Engineer: The target is a protein adenylyltransferase from Thermococcus, possibly one domain of it.
Target sequence: MIHRIASTEKREKILEYILEKGEFGVEDVSYALGISKGLVSLYLKELLELGLLEKKGRKFFLRSGVELRETKRFLNFWTLRDKILPLREEWMLALGVYGSFARGENRPESDLDVWVLTKENDPLRIMELQEKLETVTGREVDLLVLTKEKLARLKEENPYLYWSIKLSSIVLWGDLDEV
Starting minibinder, the first reference: DESEEKRELLREIRDLYREAKRDPGSGFAYSVARAAFKVAANNEDLSPESLRFLVQRVRRALEAARR

The two are predicted to dock like this:
Amino acid sequence: MIHRIASTEKREKILEYILEKGEFGVEDVSYALGISKGLVSLYLKELLELGLLEKKGRKFFLRSGVELRETKRFLNFWTLRDKILPLREEWMLALGVYGSFARGENRPESDLDVWVLTKENDPLRIMELQEKLETVTGREVDLLVLTKEKLARLKEENPYLYWSIKLSSIVLWGDLDEV
Amino acid sequence: DESEEKRELLREIRDLYREAKRDPGSGFAYSVARAAFKVAANNEDLSPESLRFLVQRVRRALEAARR
Repeated sequence: MIHRIASTEKREKILEYILEKGEFGVEDVSYALGISKGLVSLYLKELLELGLLEKKGRKFFLRSGVELRETKRFLNFWTLRDKILPLREEWMLALGVYGSFARGENRPESDLDVWVLTKENDPLRIMELQEKLETVTGREVDLLVLTKEKLARLKEENPYLYWSIKLSSIVLWGDLDEV
Repeated sequence: DESEEKRELLREIRDLYREAKRDPGSGFAYSVARAAFKVAANNEDLSPESLRFLVQRVRRALEAARR
């Protein structure tokens, strides 16, 4: 199964490209990536068979469903890990992604929802992290700064947000455990 | 009044972001102003001291861009 989706670097590049597009054809993808039309055609057919795509005439579209969501979640983890993990510093006790990216429901225009756990709110560090996150991801980022105290308040005051963070996050490092 | 000061600082951050946005290139000042705006918007428990820091940082970036 996994090898049908991402067995080669070229397949990974095609997949990442089409996830950022709403509509595409073999020639569009081949031209954009410099990958042969034959290879692109074969791969898009396989994604169609796996239920990730729909076809209408010569155009392909992303097919909404569990297959697409799980594939996006998988790619989001590895892509975000590679980009964000190098930003780690000791003051960042834990960091994770929540919201649409964590659920595999992100769209090309989606902001990236990130939380960082720290002992103290330092506005310089927070602002620098905000800027770095947007630079390395190329996306608008909504950075939520958490302390143990704030996390406890969030549980009471906004339990939907609290549980979406605790249960659905892609955690890149550290532990949100309130010990 | 801290509550009134906080509201004024938040308004100032929004106004500075709007000012930087009028010159929408990928400049450093726009990046700094956007970061300050997003940090303030997403973290409502920031102190007035922290908000004053954000305002000063954006102002310095805007002044540097004018040179």
Every structure and outcome discussed here is computed, and no binding has been measured.

Engineer: The first mutant carries N42->H at the end of the binder's helix 2, with N43->L and D45->N in the loop that follows. How does it do?

Analyst: It scores far below the reference, which stays as it is. In the reference, the binder's N42 H-bonds to target D142, while N43 H-bonds to the backbone of L143 and V145 and to the side chain of K150. D45 forms salt bridges with K150 and R153. With the three mutations together, the model no longer settles on a reliable placement. A likely reason is lost polarity and charge: L43 has no polar group for those H-bonds, and N45 has no charge to pair with K150 and R153.

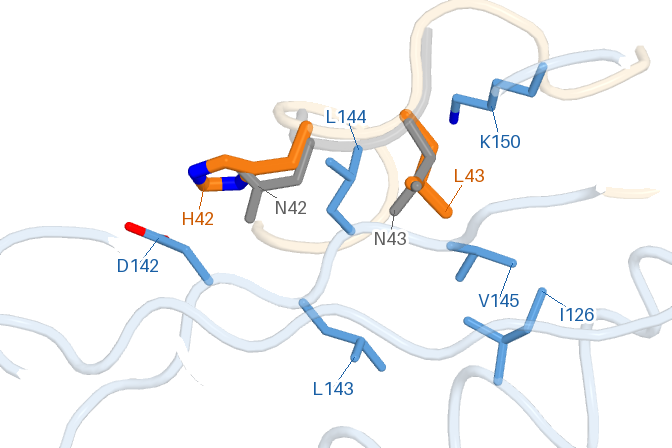
Binder mutations N43->L and N42->H laid onto the earlier pose, with the old side chains gray, the new ones orange and target residues I126, D142, L143, L144, V145 and K150 blue. Each close-up shows one of several predicted models, with close polar atoms joined by dashes; the discussion ignores those that don't recur across predictions.

Engineer: The next mutant tries N43->D in the same loop, plus F53->Y and L54->I on helix 3.

Analyst: This one also scores far below the reference, so nothing carries forward. N43 has the H-bonds just described, F53 lies against target P123 and L124, and L54 lies against M127. The mutant's placement is uncertain, so its new contacts can't be read. A negative D43 near positive K150 would normally be welcome, so charge there doesn't explain the drop, and the three mutations can't be separated.

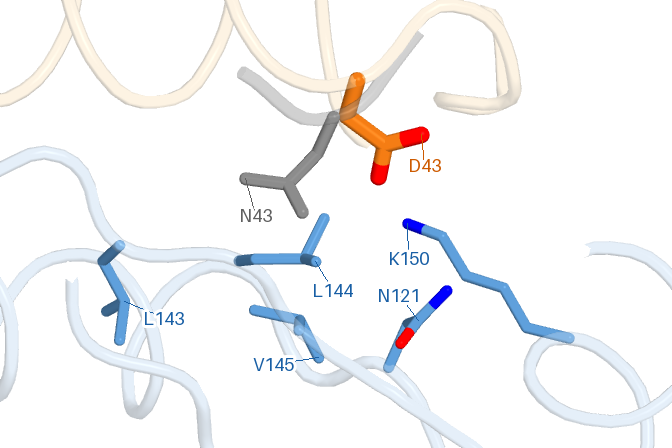
Binder mutation N43->D laid onto the earlier pose, with target residues N121, L143, L144, V145 and K150.

Engineer: Now two arginines become lysines: R34->K on helix 2 and R57->K on helix 3.

Analyst: The mutant scores above the reference and replaces it, so K34 and K57 carry forward. R34 makes salt bridges with target E134 and E140, and K34 keeps both. K57 still rests on M127, as R57 does. Elsewhere, K38 adds a salt bridge with E134 and an H-bond to the backbone of V141, and L54 now touches P123, while A36 loses M127. The likely reason it is tolerated is that lysine preserves the positive charge facing those acids. Which mutation brings the gain is not isolated.

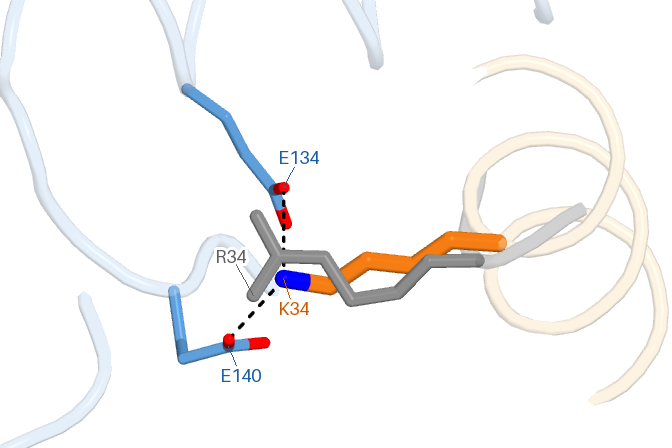
Binder mutation R34->K beside target residues E134 and E140.

Engineer: From that new reference, the next mutant has S31->T on helix 2, with D45->L and L46->I in the loop.

Analyst: It scores far below the reference. S31 makes only slight contact with target E131, L46 sits against N121, and D45 holds its salt bridges with K150 and R153. The model finds no dependable placement for the mutant. The clearest suspect is D45->L, since an uncharged leucine can't pair with two positive residues, though the other two mutations may contribute.

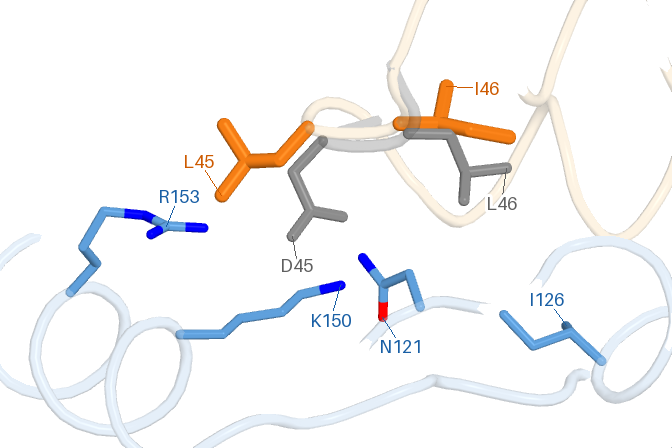
Binder mutations D45->L and L46->I laid onto the earlier pose, with target residues N121, I126, K150 and R153.

Engineer: What about L54->M and V55->R, neighbors on helix 3?

Analyst: The pair scores far below the reference. L54 lies against target P123 and M127, whereas V55 has no steady contact with the target. Once both change, the predicted placement becomes unreliable. Methionine is also non-polar, so polarity doesn't explain a problem at 54. R55 adds a charge, but the contacts don't show which mutation does the harm.

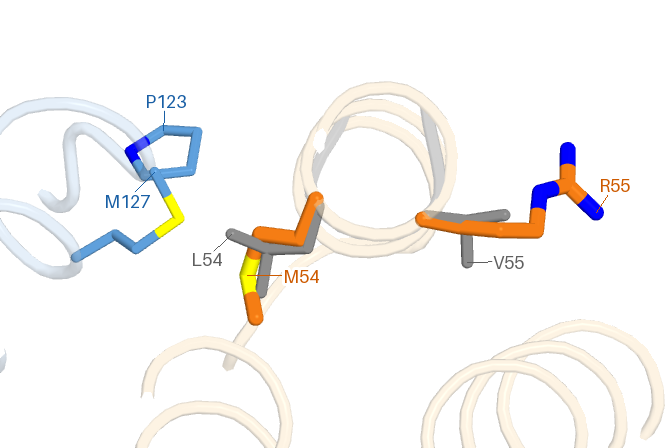
Binder mutations L54->M and V55->R laid onto the earlier pose, with target residues P123 and M127.

Engineer: The next mutant changes A35->K and K38->F on helix 2, and L54->F on helix 3.

Analyst: It lands far below the reference, and the binder takes up a different pose. In the reference, K38 makes salt bridges with target E134, E140 and D142 and H-bonds to the backbone of V141. F38 instead lies against D142, L143 and L144. K35 loses A35's contacts with Q130 and E131, and F54 loses L54's with P123 and M127. One probable factor is that phenylalanine has no charge to offer the acids around position 38, but the three mutations arrive together.

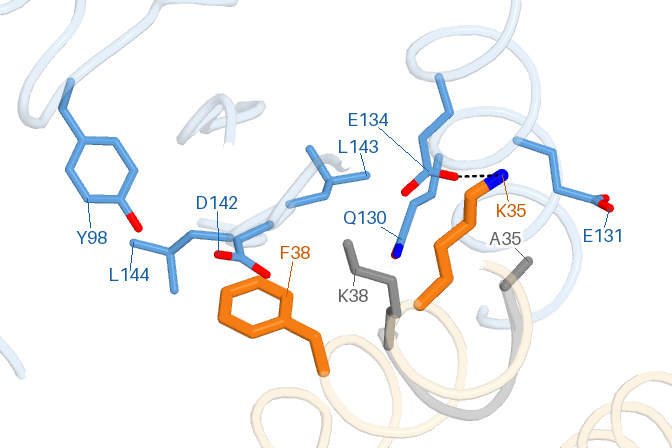
Binder mutations K38->F and A35->K, with target residues Y98, Q130, E131, E134, D142, L143 and L144.

Engineer: Next come E44->P and L46->M in the loop, with F53->I on helix 3.

Analyst: The mutant scores far below the reference, again without a trustworthy placement. E44 has no steady target contact, L46 touches target N121, and F53 lies against P123 and L124. Isoleucine and methionine are both non-polar, like the residues they replace, so polarity offers no obvious cause there. The contacts leave this result unexplained.

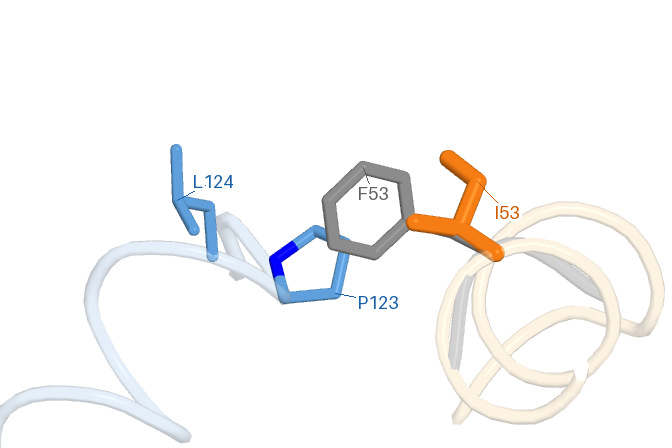
Binder mutation F53->I laid onto the earlier pose, with target residues P123 and L124.

Engineer: Two lysines on helix 2 are next: K34->N and K38->R.

Analyst: Together they score far below the reference. K34 bridges target E134 and E140, and K38 bridges E134, E140 and D142 while also H-bonding to the backbone of V141. No confident placement replaces that arrangement. N34 drops a positive charge, but R38 keeps one, so if R38 is at fault, charge alone is not what matters at 38. The pair leaves that open.

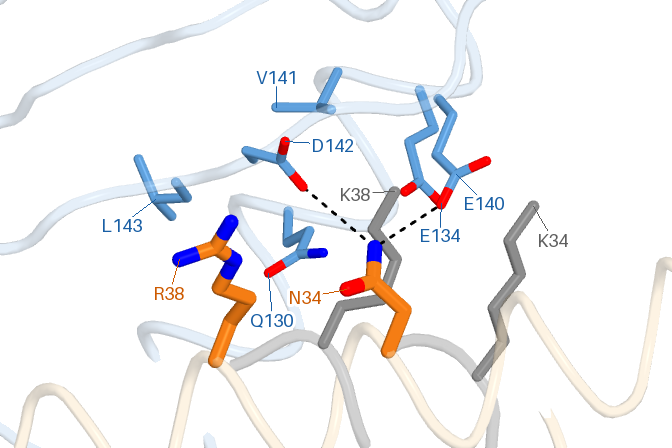
Binder mutations K38->R and K34->N, with target residues Q130, E134, E140, V141, D142 and L143.

Engineer: Then V32->T on helix 2, with S50->D and L54->M on helix 3.

Analyst: This mutant falls far below the reference and shifts to another pose. V32 gives up its contact with target M127, S50 its contact with P123, and L54 its contacts with both. None of the three new side chains finds a steady partner. A plausible contributor is D50, which would set a negative charge against non-polar P123, but the result belongs to all three mutations.

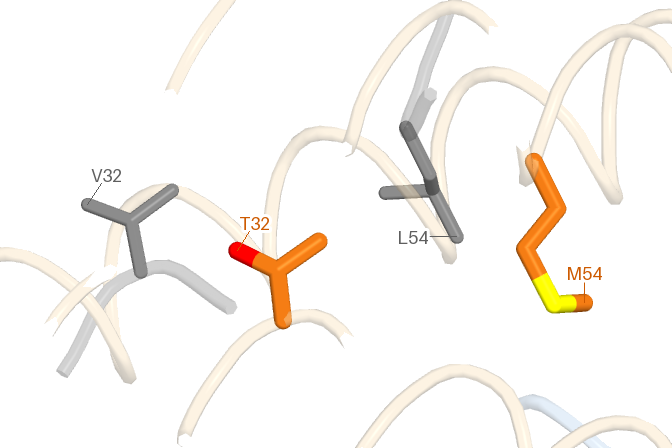
Binder mutations L54->M and V32->T, with the old binder laid onto the new pose and no target residue close enough to be drawn.

Engineer: The next one combines V32->I on helix 2 with F53->I and V55->A on helix 3.

Analyst: It scores above the reference and becomes the new one, carrying I32, I53 and A55 forward. I32 keeps V32's contact with target M127, and I53 keeps F53's contacts with P123 and L124. Position 55 still has no steady contact. Around them, A35 and A36 now touch M127, and K57 reaches L124. The probable reason the swaps are accepted is that isoleucine stays non-polar against a non-polar patch. F53->I also appears in the earlier failure with E44->P and L46->M, so that loss can't be pinned on it alone. The credit here is likewise shared.

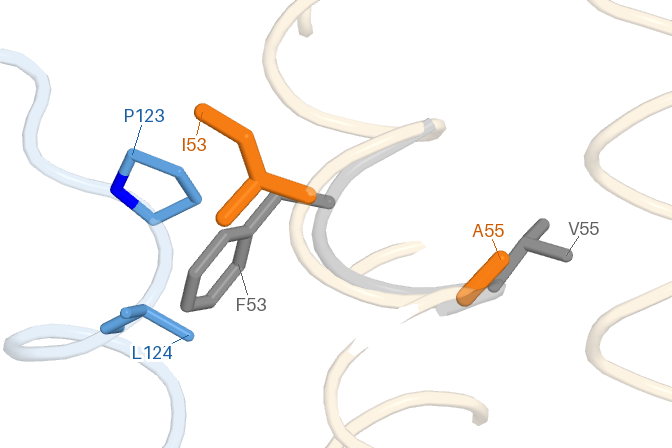
Binder mutations F53->I and V55->A, with target residues P123 and L124.

Engineer: Against this reference, try K38->E on helix 2, with I53->V and K57->E on helix 3.

Analyst: The score drops far below the reference, and the pose changes. K38's salt bridges with target E134, E140 and D142 disappear. E38 H-bonds to Q130 and to the backbone of L143, but it sits near D142 with the same negative charge. V53 loses P123 and L124, and E57 loses L124 and M127. Reversing the charge at 38 among target acids is a likely cause, though not an isolated one.

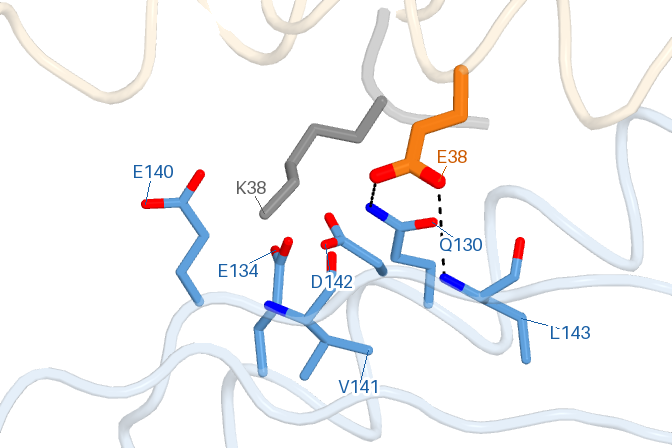
Binder mutation K38->E, with target residues Q130, E134, E140, V141, D142 and L143.

Engineer: Now K34->R and A35->D on helix 2, plus L54->F on helix 3.

Analyst: It scores far below the reference, with no settled placement. K34 bridges target E134 and E140, A35 lies against M127, Q130 and E131, and L54 touches P123 and M127. R34 is also the starting residue, so it is not an obvious culprit. D35 would bring a negative charge close to E131, which probably hurts, but F54 is a suspect too.

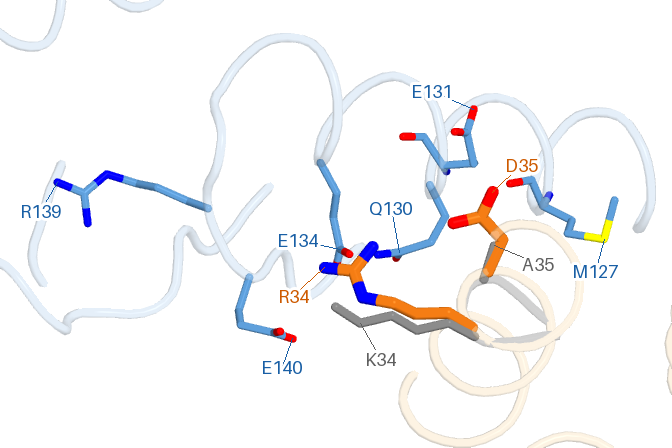
Binder mutations K34->R and A35->D laid onto the earlier pose, with target residues M127, Q130, E131, E134, R139 and E140.

Engineer: K34->R returns, this time with only I53->E on helix 3.

Analyst: This pair also scores far below the reference, in a different pose. R34 swaps its partners: it now bridges target D111, E140 and D142 and H-bonds to the backbone of V141, so it is hardly short of contacts. E53, however, loses I53's hold on P123 and L124. A charged side chain suits that non-polar patch poorly, which makes I53->E the likelier cause.

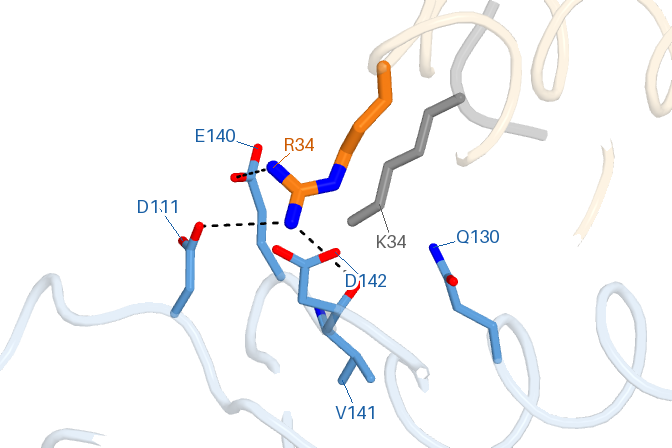
Binder mutation K34->R, with the old binder laid onto the new pose and target residues D111, Q130, E140, V141 and D142.

Engineer: Three helix 3 mutations follow: S50->D, L54->M and R66->K.

Analyst: They score far below the reference, and the pose moves again. D50 loses target P123, and M54 loses P123 and M127. Position 66 has no steady contact before or after, so R66->K is the least likely cause. S50->D and L54->M also fail together in the earlier mutant with V32->T. As there, a negative charge beside P123 is a reasonable suspicion, but neither mutation is tested alone.

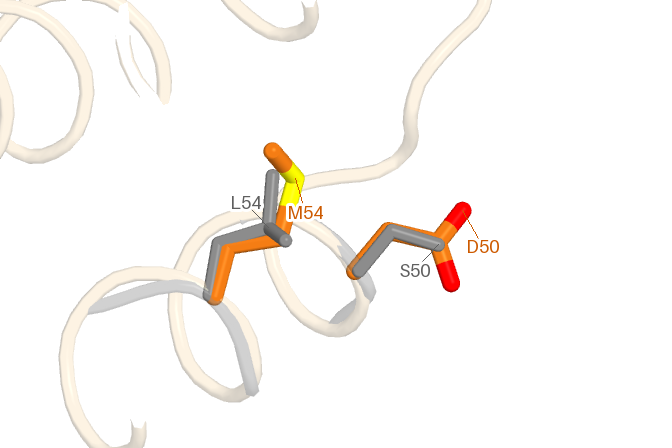
Binder mutations L54->M and S50->D, with the old binder laid onto the new pose and no target residue close enough to be drawn.

Engineer: The last mutant has I32->T and K34->H, both on helix 2.

Analyst: It scores level with the reference, near enough, so the reference stays. T32 still touches target M127, and its backbone H-bonds to E131. H34 replaces K34's salt bridges with H-bonds to the same E134 and E140, and S31 gains an H-bond to E131. Against that, A35 loses M127, while K38 loses its salt bridge with E134 and its H-bond to the backbone of V141. The gains and losses plausibly offset each other.

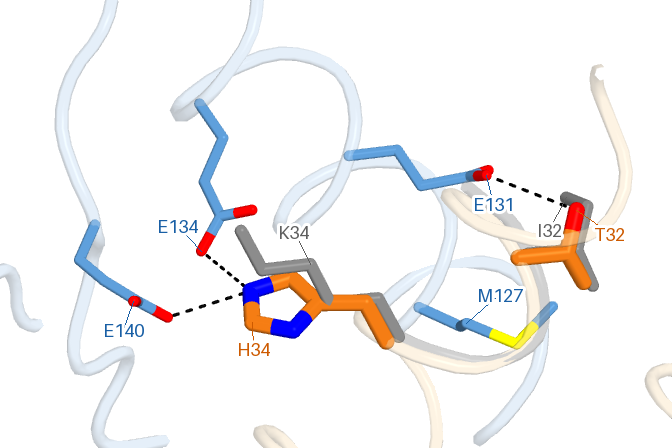
Binder mutations K34->H and I32->T, with target residues M127, E131, E134 and E140.

Engineer: So which design finishes on top?

Analyst: The reference from the V32->I, F53->I and V55->A mutant, which also carries R34->K and R57->K. It is predicted to score far above the start, with a confident modelled interface.
Final design: DESEEKRELLREIRDLYREAKRDPGSGFAYSIAKAAFKVAANNEDLSPESLRILAQKVRRALEAARR

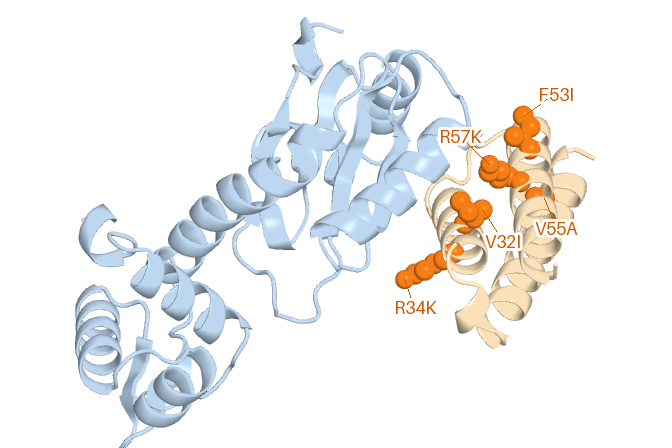
The whole final complex, with the target pale blue, the binder pale orange and the side chains that differ from the start shown as orange spheres.

Engineer: What does this target want from a binder?

Analyst: The predictions favor three kinds of contact. First, a positive helix 2 facing target E134, E140 and D142. K38 is the center of it, and every mutant that changes it, to F, R or E, falls far below, always alongside other mutations. Position 34 is more forgiving: lysine serves well, arginine works in the start, and histidine holds level when paired with I32->T.

Second, a non-polar surface against P123, L124 and M127. Isoleucine at 32 and 53 and leucine at 54 fill this role. Threonine at 32 is tolerated in one pairing, and F53 serves in earlier references. Every mutant that changes L54, to I, M or F, fails, though never on its own. Small residues suit 35 and 50, where the charged replacements appear only in failures.

Third, a polar loop: N43 for the backbone of L143 and V145, and D45 for K150 and R153. Mutants that alter either one all fail, again in company.

What to avoid, then, is negative charge near the target's acids, charge against its non-polar patch, and loss of the loop's polar groups. Where mutations come together, treat these as leads to test one at a time.